# Mutating an antibody Fv against a minor tail protein

The target was a minor tail protein, possibly a single domain of it, with this sequence: MGASLYPPPVAAPTVVTSGLTPGAGVTVNNFQGRKINGVCSFAFDLAVTTKFNAGATAPYNLADTVIATLPSGYWPARTVTALYSTGFADGECDVTTNGEVTIRTTNTYSIEVGETIRCSGAFVL

The binder was an antibody Fv, which began with these heavy and light chains: VH: QVQLVQSGAEVKKPGASVKVSCKASGYTFTNFIIHWVRQAPGQGLEWVGWIYPKNGPTFYAQKFRGRVTMTRDTSISTAYMELSRLRSDDTAVYYCARARSPGERRAFEYWGRGTLVTVSS VL: QAVLTQPPSVSGAPGQRVTISCTGSSSNIGADVDVHWYQQLPGTAPKLLIYGDDERPSGVPDRFSGSKSGTSASLAITGLQAEDEADYYCQSYDISLQEAVFGGGTQLTVL

The site lay mostly in loops. It included a stretch from Thr49 to Ala56, the pair Gly87 and Phe88, and a segment running from Asn107 into a strand at Gly114 and Glu115. It offered the aromatic rings of Phe88 and Tyr109, the positive charge of Lys51, and the negative charges of Glu112 and Glu115.

Target residues carry no prefix, while H: and L: mark the binder's heavy and light chains, numbered sequentially rather than by an antibody scheme. All structures and binding effects described here came from computation, not measurement.

## Round 1: H:Pro102Phe

For the H:Pro102Phe variant, predicted binding stayed about the same. The proline, in CDR-H3, rested against Thr108 and Tyr109, and phenylalanine met the same two residues. Nearby, H:Tyr52 stopped packing against Tyr109. The position apparently had room for a larger ring but drew no net benefit from it, so the starting sequence remained the working design.

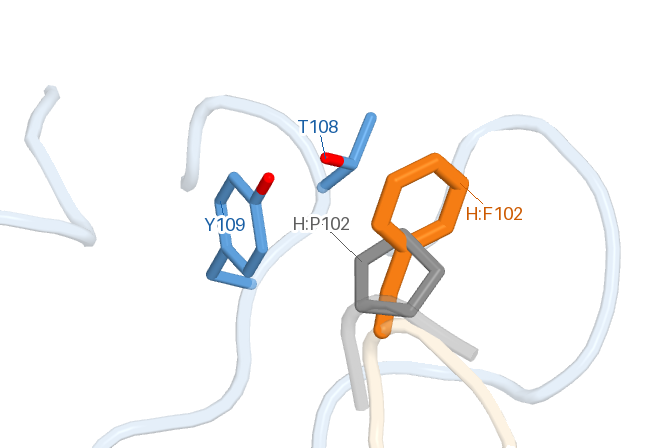
H:Pro102Phe beside Thr108 and Tyr109, with the old side chain in gray, the new one in orange and target residues in blue. The close-ups each come from a single predicted structure, whose polar contacts are dashed; the text follows the consensus of the predictions, so the two can differ.

## Round 2: H:Tyr52Phe

Introducing H:Tyr52Phe raised the predicted affinity. This CDR-H2 tyrosine had both packed against Tyr109 and hydrogen-bonded to it. Phenylalanine gave up the hydrogen bond but touched Phe88 as well as Tyr109. A hydroxyl must shed water to enter an interface, and here a plain ring may have suited the two aromatic neighbors better. The mutation joined the working design.

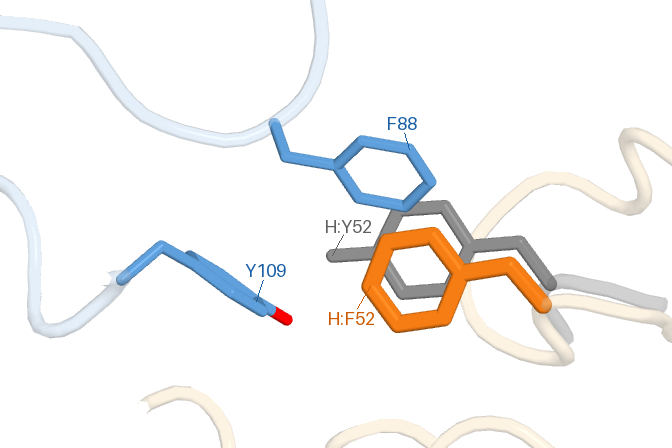
H:Tyr52Phe with target residues Phe88 and Tyr109.

## Round 3: H:Pro102Gly

Modelling H:Pro102Gly suggested far poorer binding. Proline had lain against Thr108 and Tyr109, but the variant could not be placed reliably on the target, so its contacts were unknown. Glycine removes the side chain and frees the backbone, which may have cost CDR-H3 both packing and shape. The working design kept proline.

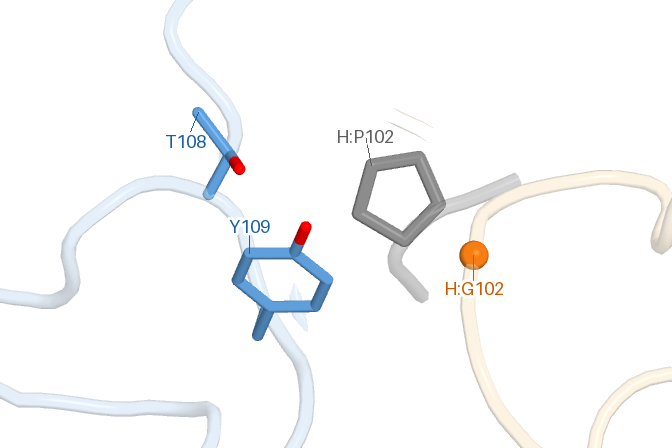
H:Pro102Gly laid onto the working design's pose, beside Thr108 and Tyr109.

## Round 4: H:Pro57Arg and H:Gly103Arg

Together, H:Pro57Arg and H:Gly103Arg made for a better predicted binder. In CDR-H2, proline had made no lasting contact, whereas H:Arg57 hydrogen-bonded to the backbone of Gly87. In CDR-H3, H:Arg103 kept the bonds that glycine's backbone had made to Lys51 and Ser110, and added packing against Asn53 and a hydrogen bond to the Ala54 backbone. Meanwhile, H:Arg105 lost its bond to the Ser110 backbone.

Arginine's long side chain can carry hydrogen-bond donors to exposed loop carbonyls, which plausibly helped, although neither mutation could be credited separately. Both were carried forward.

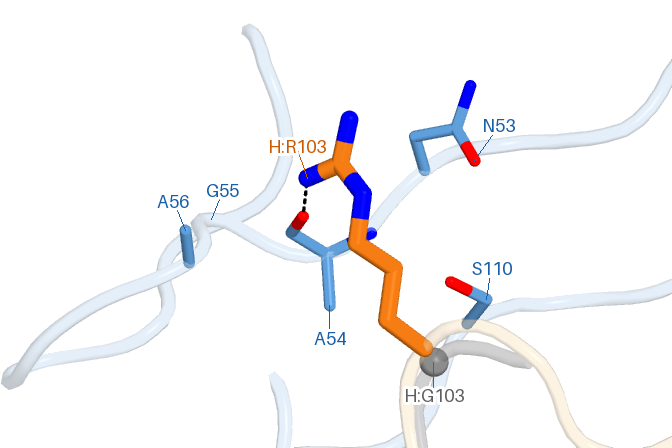
H:Gly103Arg with target residues Asn53, Ala54, Gly55, Ala56 and Ser110.

## Round 5: H:Arg106His

For the binder carrying H:Arg106His, computed association was strongly disfavored relative to the working design. This CDR-H3 arginine had packed against Glu112, formed a salt bridge with it and hydrogen-bonded to the Val113 backbone. Histidine, shorter and usually neutral, held no stable contact.

Elsewhere in the loop, H:Pro102 lost a backbone hydrogen bond with Ser110, and the packing of H:Arg103 shifted from Asn53 to Ala54 and Ala56. The acidic patch seemed to need arginine's reach and charge, and H:Arg106 stayed.

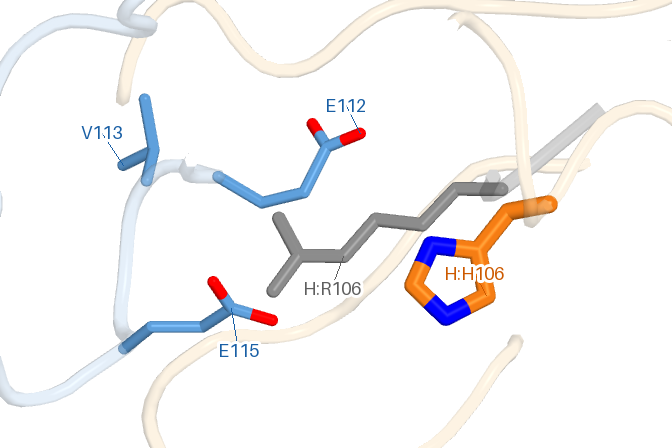
H:Arg106His with target residues Glu112, Val113 and Glu115.

## Round 6: H:Arg105Ala and H:Arg106Glu

With H:Arg105Ala and H:Arg106Glu, predicted binding deteriorated sharply. H:Arg105 had lain against Phe88 and Tyr109 and formed a salt bridge with Glu115, while H:Arg106 engaged Glu112 and Val113. No trustworthy bound structure emerged for the variant. Alanine probably left a gap over the rings, and glutamate would have brought negative charge toward an acidic surface, but their shares of the loss were unknown. Neither was kept.

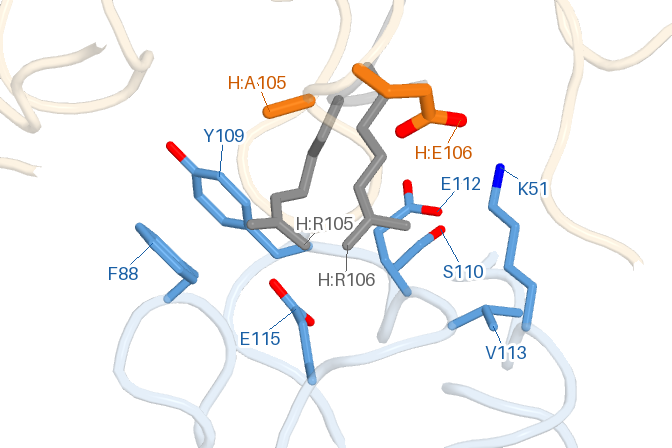
H:Arg105Ala and H:Arg106Glu laid onto the working design's pose, with Lys51, Phe88, Tyr109, Ser110, Glu112, Val113 and Glu115.

## Round 7: H:Phe52Tyr and H:Arg105Ser

Introducing H:Phe52Tyr and H:Arg105Ser greatly lowered the expected affinity. H:Phe52 by now touched only Phe88, and the restored tyrosine touched both Phe88 and Tyr109. H:Ser105 still met Tyr109 but lacked arginine's packing against Phe88 and its salt bridge with Glu115. Serine was probably too short to span these partners, and returning to tyrosine may also have undone the gain of round 2. The working design was unchanged.

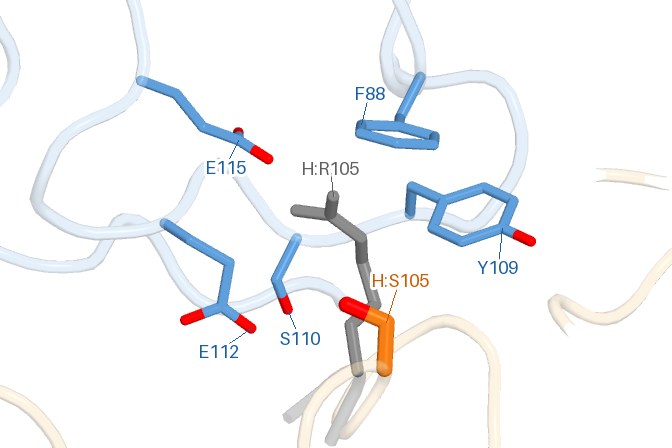
H:Arg105Ser with target residues Phe88, Tyr109, Ser110, Glu112 and Glu115.

## Round 8: H:Asn31Ile

Modelling H:Asn31Ile suggested essentially unchanged binding. This CDR-H1 residue hydrogen-bonded to Tyr109 through its backbone, both before and after the mutation. Such a bond need not depend on the side chain, which likely explained why a hydrophobic residue could stand in for a polar one. Asparagine was retained.

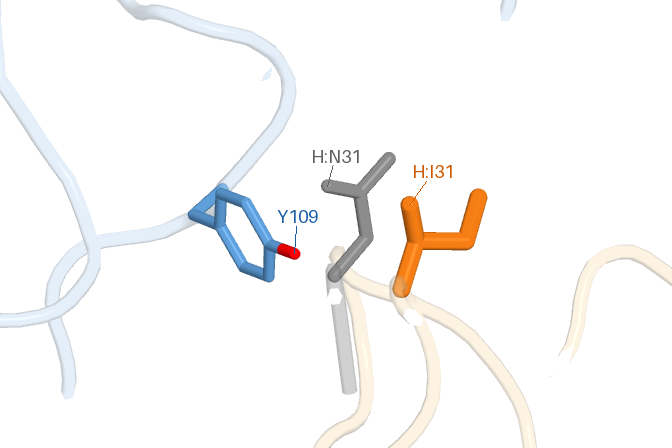
H:Asn31Ile beside target residue Tyr109.

## Round 9: H:Phe52Tyr and H:Pro102Ser

The pair H:Phe52Tyr and H:Pro102Ser made for a binder of about the same predicted strength. Either ring at H:52 rested against Phe88. Serine preserved proline's packing with Thr108 and Tyr109 and its backbone bond with Ser110, and added hydrogen bonds to the side chain and backbone of Thr108. These may have offset a cost of the tyrosine, or both changes may have mattered little here. Neither was adopted.

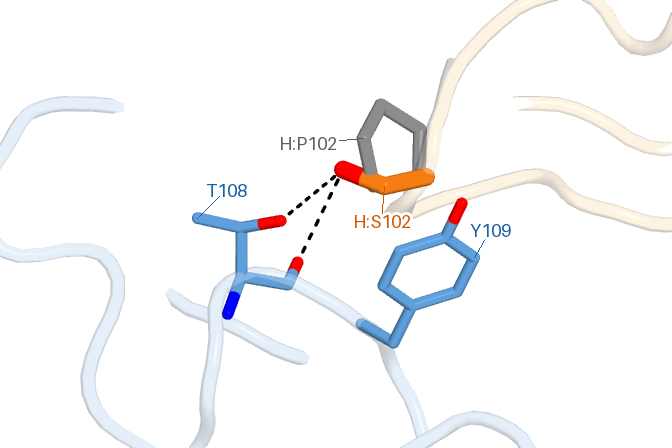
H:Pro102Ser with target residues Thr108 and Tyr109.

## Round 10: H:Phe52His and H:Arg103Glu

For the binder carrying H:Phe52His and H:Arg103Glu, modelled association was less favorable than for the working design. Histidine kept the contact with Phe88, though with a smaller, more polar ring. Glutamate kept the backbone bonds to Lys51 and Ser110 and touched Ala54, but lost the Asn53 packing and the hydrogen bond to Ala54. A carboxylate cannot donate a hydrogen bond to a backbone carbonyl as arginine can. Either mutation could have contributed, and both were dropped.

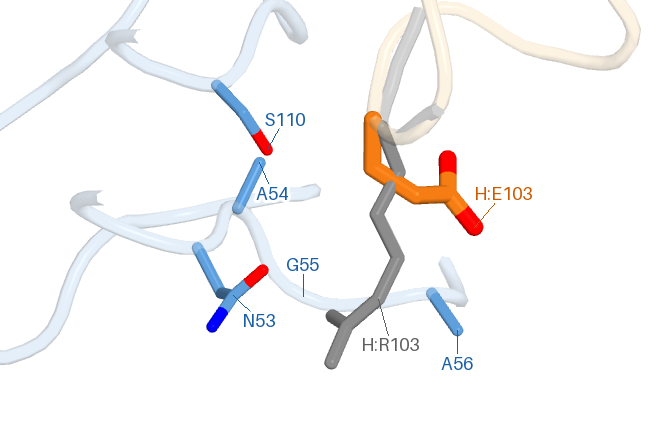
H:Arg103Glu with target residues Asn53, Ala54, Gly55, Ala56 and Ser110.

## Round 11: H:Pro102Gly and H:Glu104Tyr

For the variant with H:Pro102Gly and H:Glu104Tyr, binding was predicted to deteriorate severely. Proline had contacted Thr108, Tyr109 and Ser110, and the CDR-H3 glutamate had formed a salt bridge with Lys51. The variant's placement was too uncertain to assign contacts. Tyrosine could not have supplied that charge pairing, but glycine alone had caused a large loss in round 3, so the effect of H:Glu104Tyr remained unresolved. Both mutations were set aside.

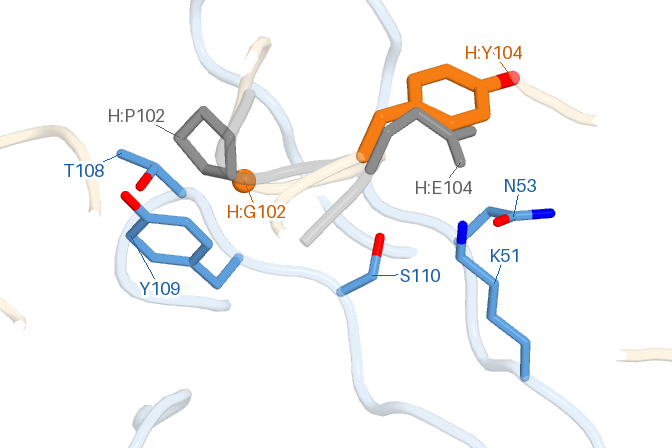
H:Pro102Gly and H:Glu104Tyr laid onto the working design's pose, with Lys51, Asn53, Thr108, Tyr109 and Ser110.

## Round 12: H:Arg105Tyr

Introducing H:Arg105Tyr raised the computed affinity. Tyrosine kept arginine's packing against Phe88 and Tyr109, added contact with Glu112, and replaced the Glu115 salt bridge with a hydrogen bond. H:Arg106 now formed a salt bridge with Glu115, and H:Arg103 gained contact with Ala56, although H:Glu104 came close to the like-charged Glu112.

Tyrosine seemed to suit both parts of this surface, offering a ring to the aromatic residues and a hydroxyl to the carboxylate, while its neighbor supplied the positive charge. It entered the working design.

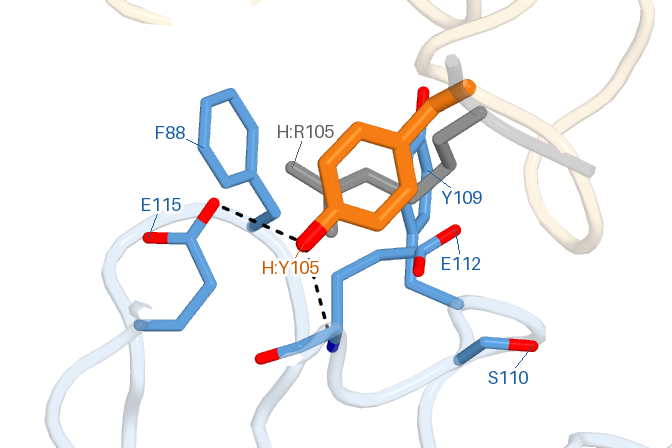
H:Arg105Tyr with target residues Phe88, Tyr109, Ser110, Glu112 and Glu115.

## Round 13: H:Trp50Leu

Modelling H:Trp50Leu suggested little change in binding. At this CDR-H2 position, leucine touched Phe88 as tryptophan had. H:Ile33 gained contact with Tyr109, and H:Phe59 with Phe88, so surrounding hydrophobic residues may have compensated for the smaller side chain. Tryptophan stayed in the working design.

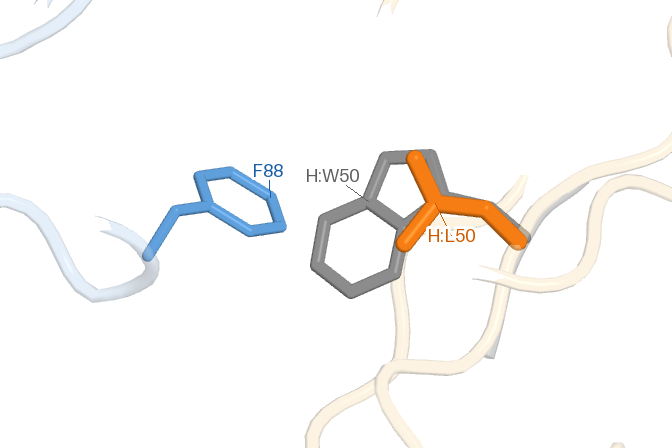
H:Trp50Leu beside target residue Phe88.

## Round 14: H:Tyr105Phe

H:Tyr105Phe made for a far worse predicted binder. Tyrosine had packed against Phe88, Tyr109 and Glu112 and hydrogen-bonded to Glu115, whereas the variant yielded no dependable model of the complex. Only the hydroxyl had been removed, which suggested that Glu115 needed a polar partner here. The same chemical change had helped at H:52, so a hydroxyl's value evidently depended on its surroundings. Tyrosine was retained.

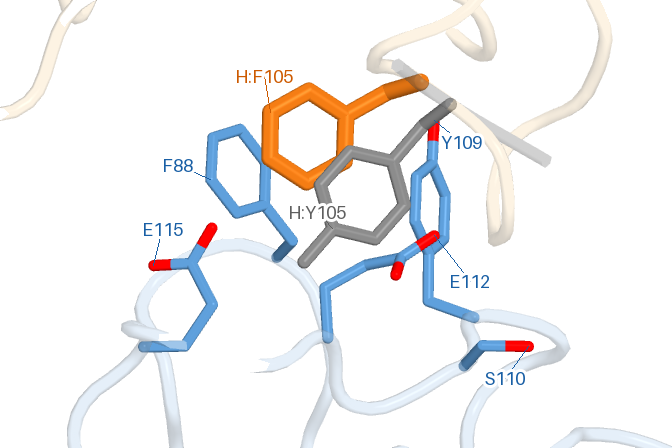
H:Tyr105Phe laid onto the working design's pose, with Phe88, Tyr109, Ser110, Glu112 and Glu115.

## The resulting design

The best design of the series carried H:Tyr52Phe, H:Pro57Arg, H:Gly103Arg and H:Arg105Tyr: VH: QVQLVQSGAEVKKPGASVKVSCKASGYTFTNFIIHWVRQAPGQGLEWVGWIFPKNGRTFYAQKFRGRVTMTRDTSISTAYMELSRLRSDDTAVYYCARARSPREYRAFEYWGRGTLVTVSS VL: QAVLTQPPSVSGAPGQRVTISCTGSSSNIGADVDVHWYQQLPGTAPKLLIYGDDERPSGVPDRFSGSKSGTSASLAITGLQAEDEADYYCQSYDISLQEAVFGGGTQLTVL

It was predicted to bind far better than the start, and its interface was modelled with confidence. In the unaltered light chain, L:Val33 touched Val113, L:Ile95 touched Val113 and Gly114, and L:Asp34 paired with Lys51 while lying near the like-charged Glu112.

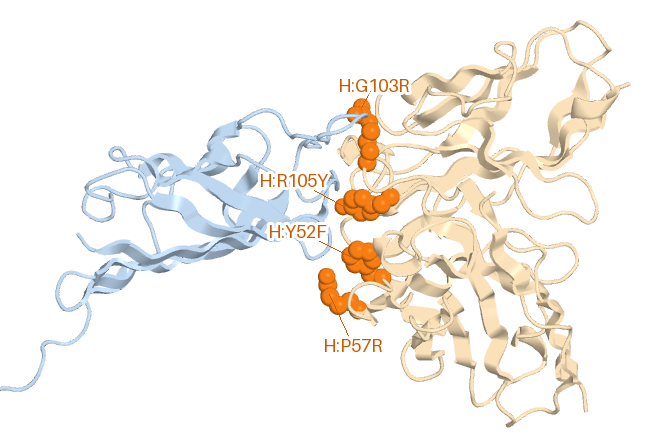
The whole final complex, with the target in pale blue, the binder in pale orange and the side chains that differ from the start as orange spheres.

## What this target wants from a binder

The predictions favored an interface centered on CDR-H3. At H:105, they preferred a large side chain that covered Phe88 and Tyr109 and offered Glu115 a hydrogen-bond donor, with tyrosine ahead of arginine. At H:106, they favored arginine facing Glu112 and Glu115. Arginines at H:57 and H:103, both reaching target backbone, were favored as a pair.

Around Phe88, the models favored hydrophobic packing, with phenylalanine at H:52 and either tryptophan or leucine at H:50. They tolerated isoleucine at H:31, and at H:102 they accepted proline, phenylalanine or, alongside a second mutation, serine.

The clearest choices to avoid were glycine at H:102, phenylalanine at H:105 and histidine at H:106. Small residues at H:105, glutamate at H:103 or H:106, histidine at H:52 and tyrosine at H:104 appeared only in disfavored pairs, so the predicted case against each was less direct.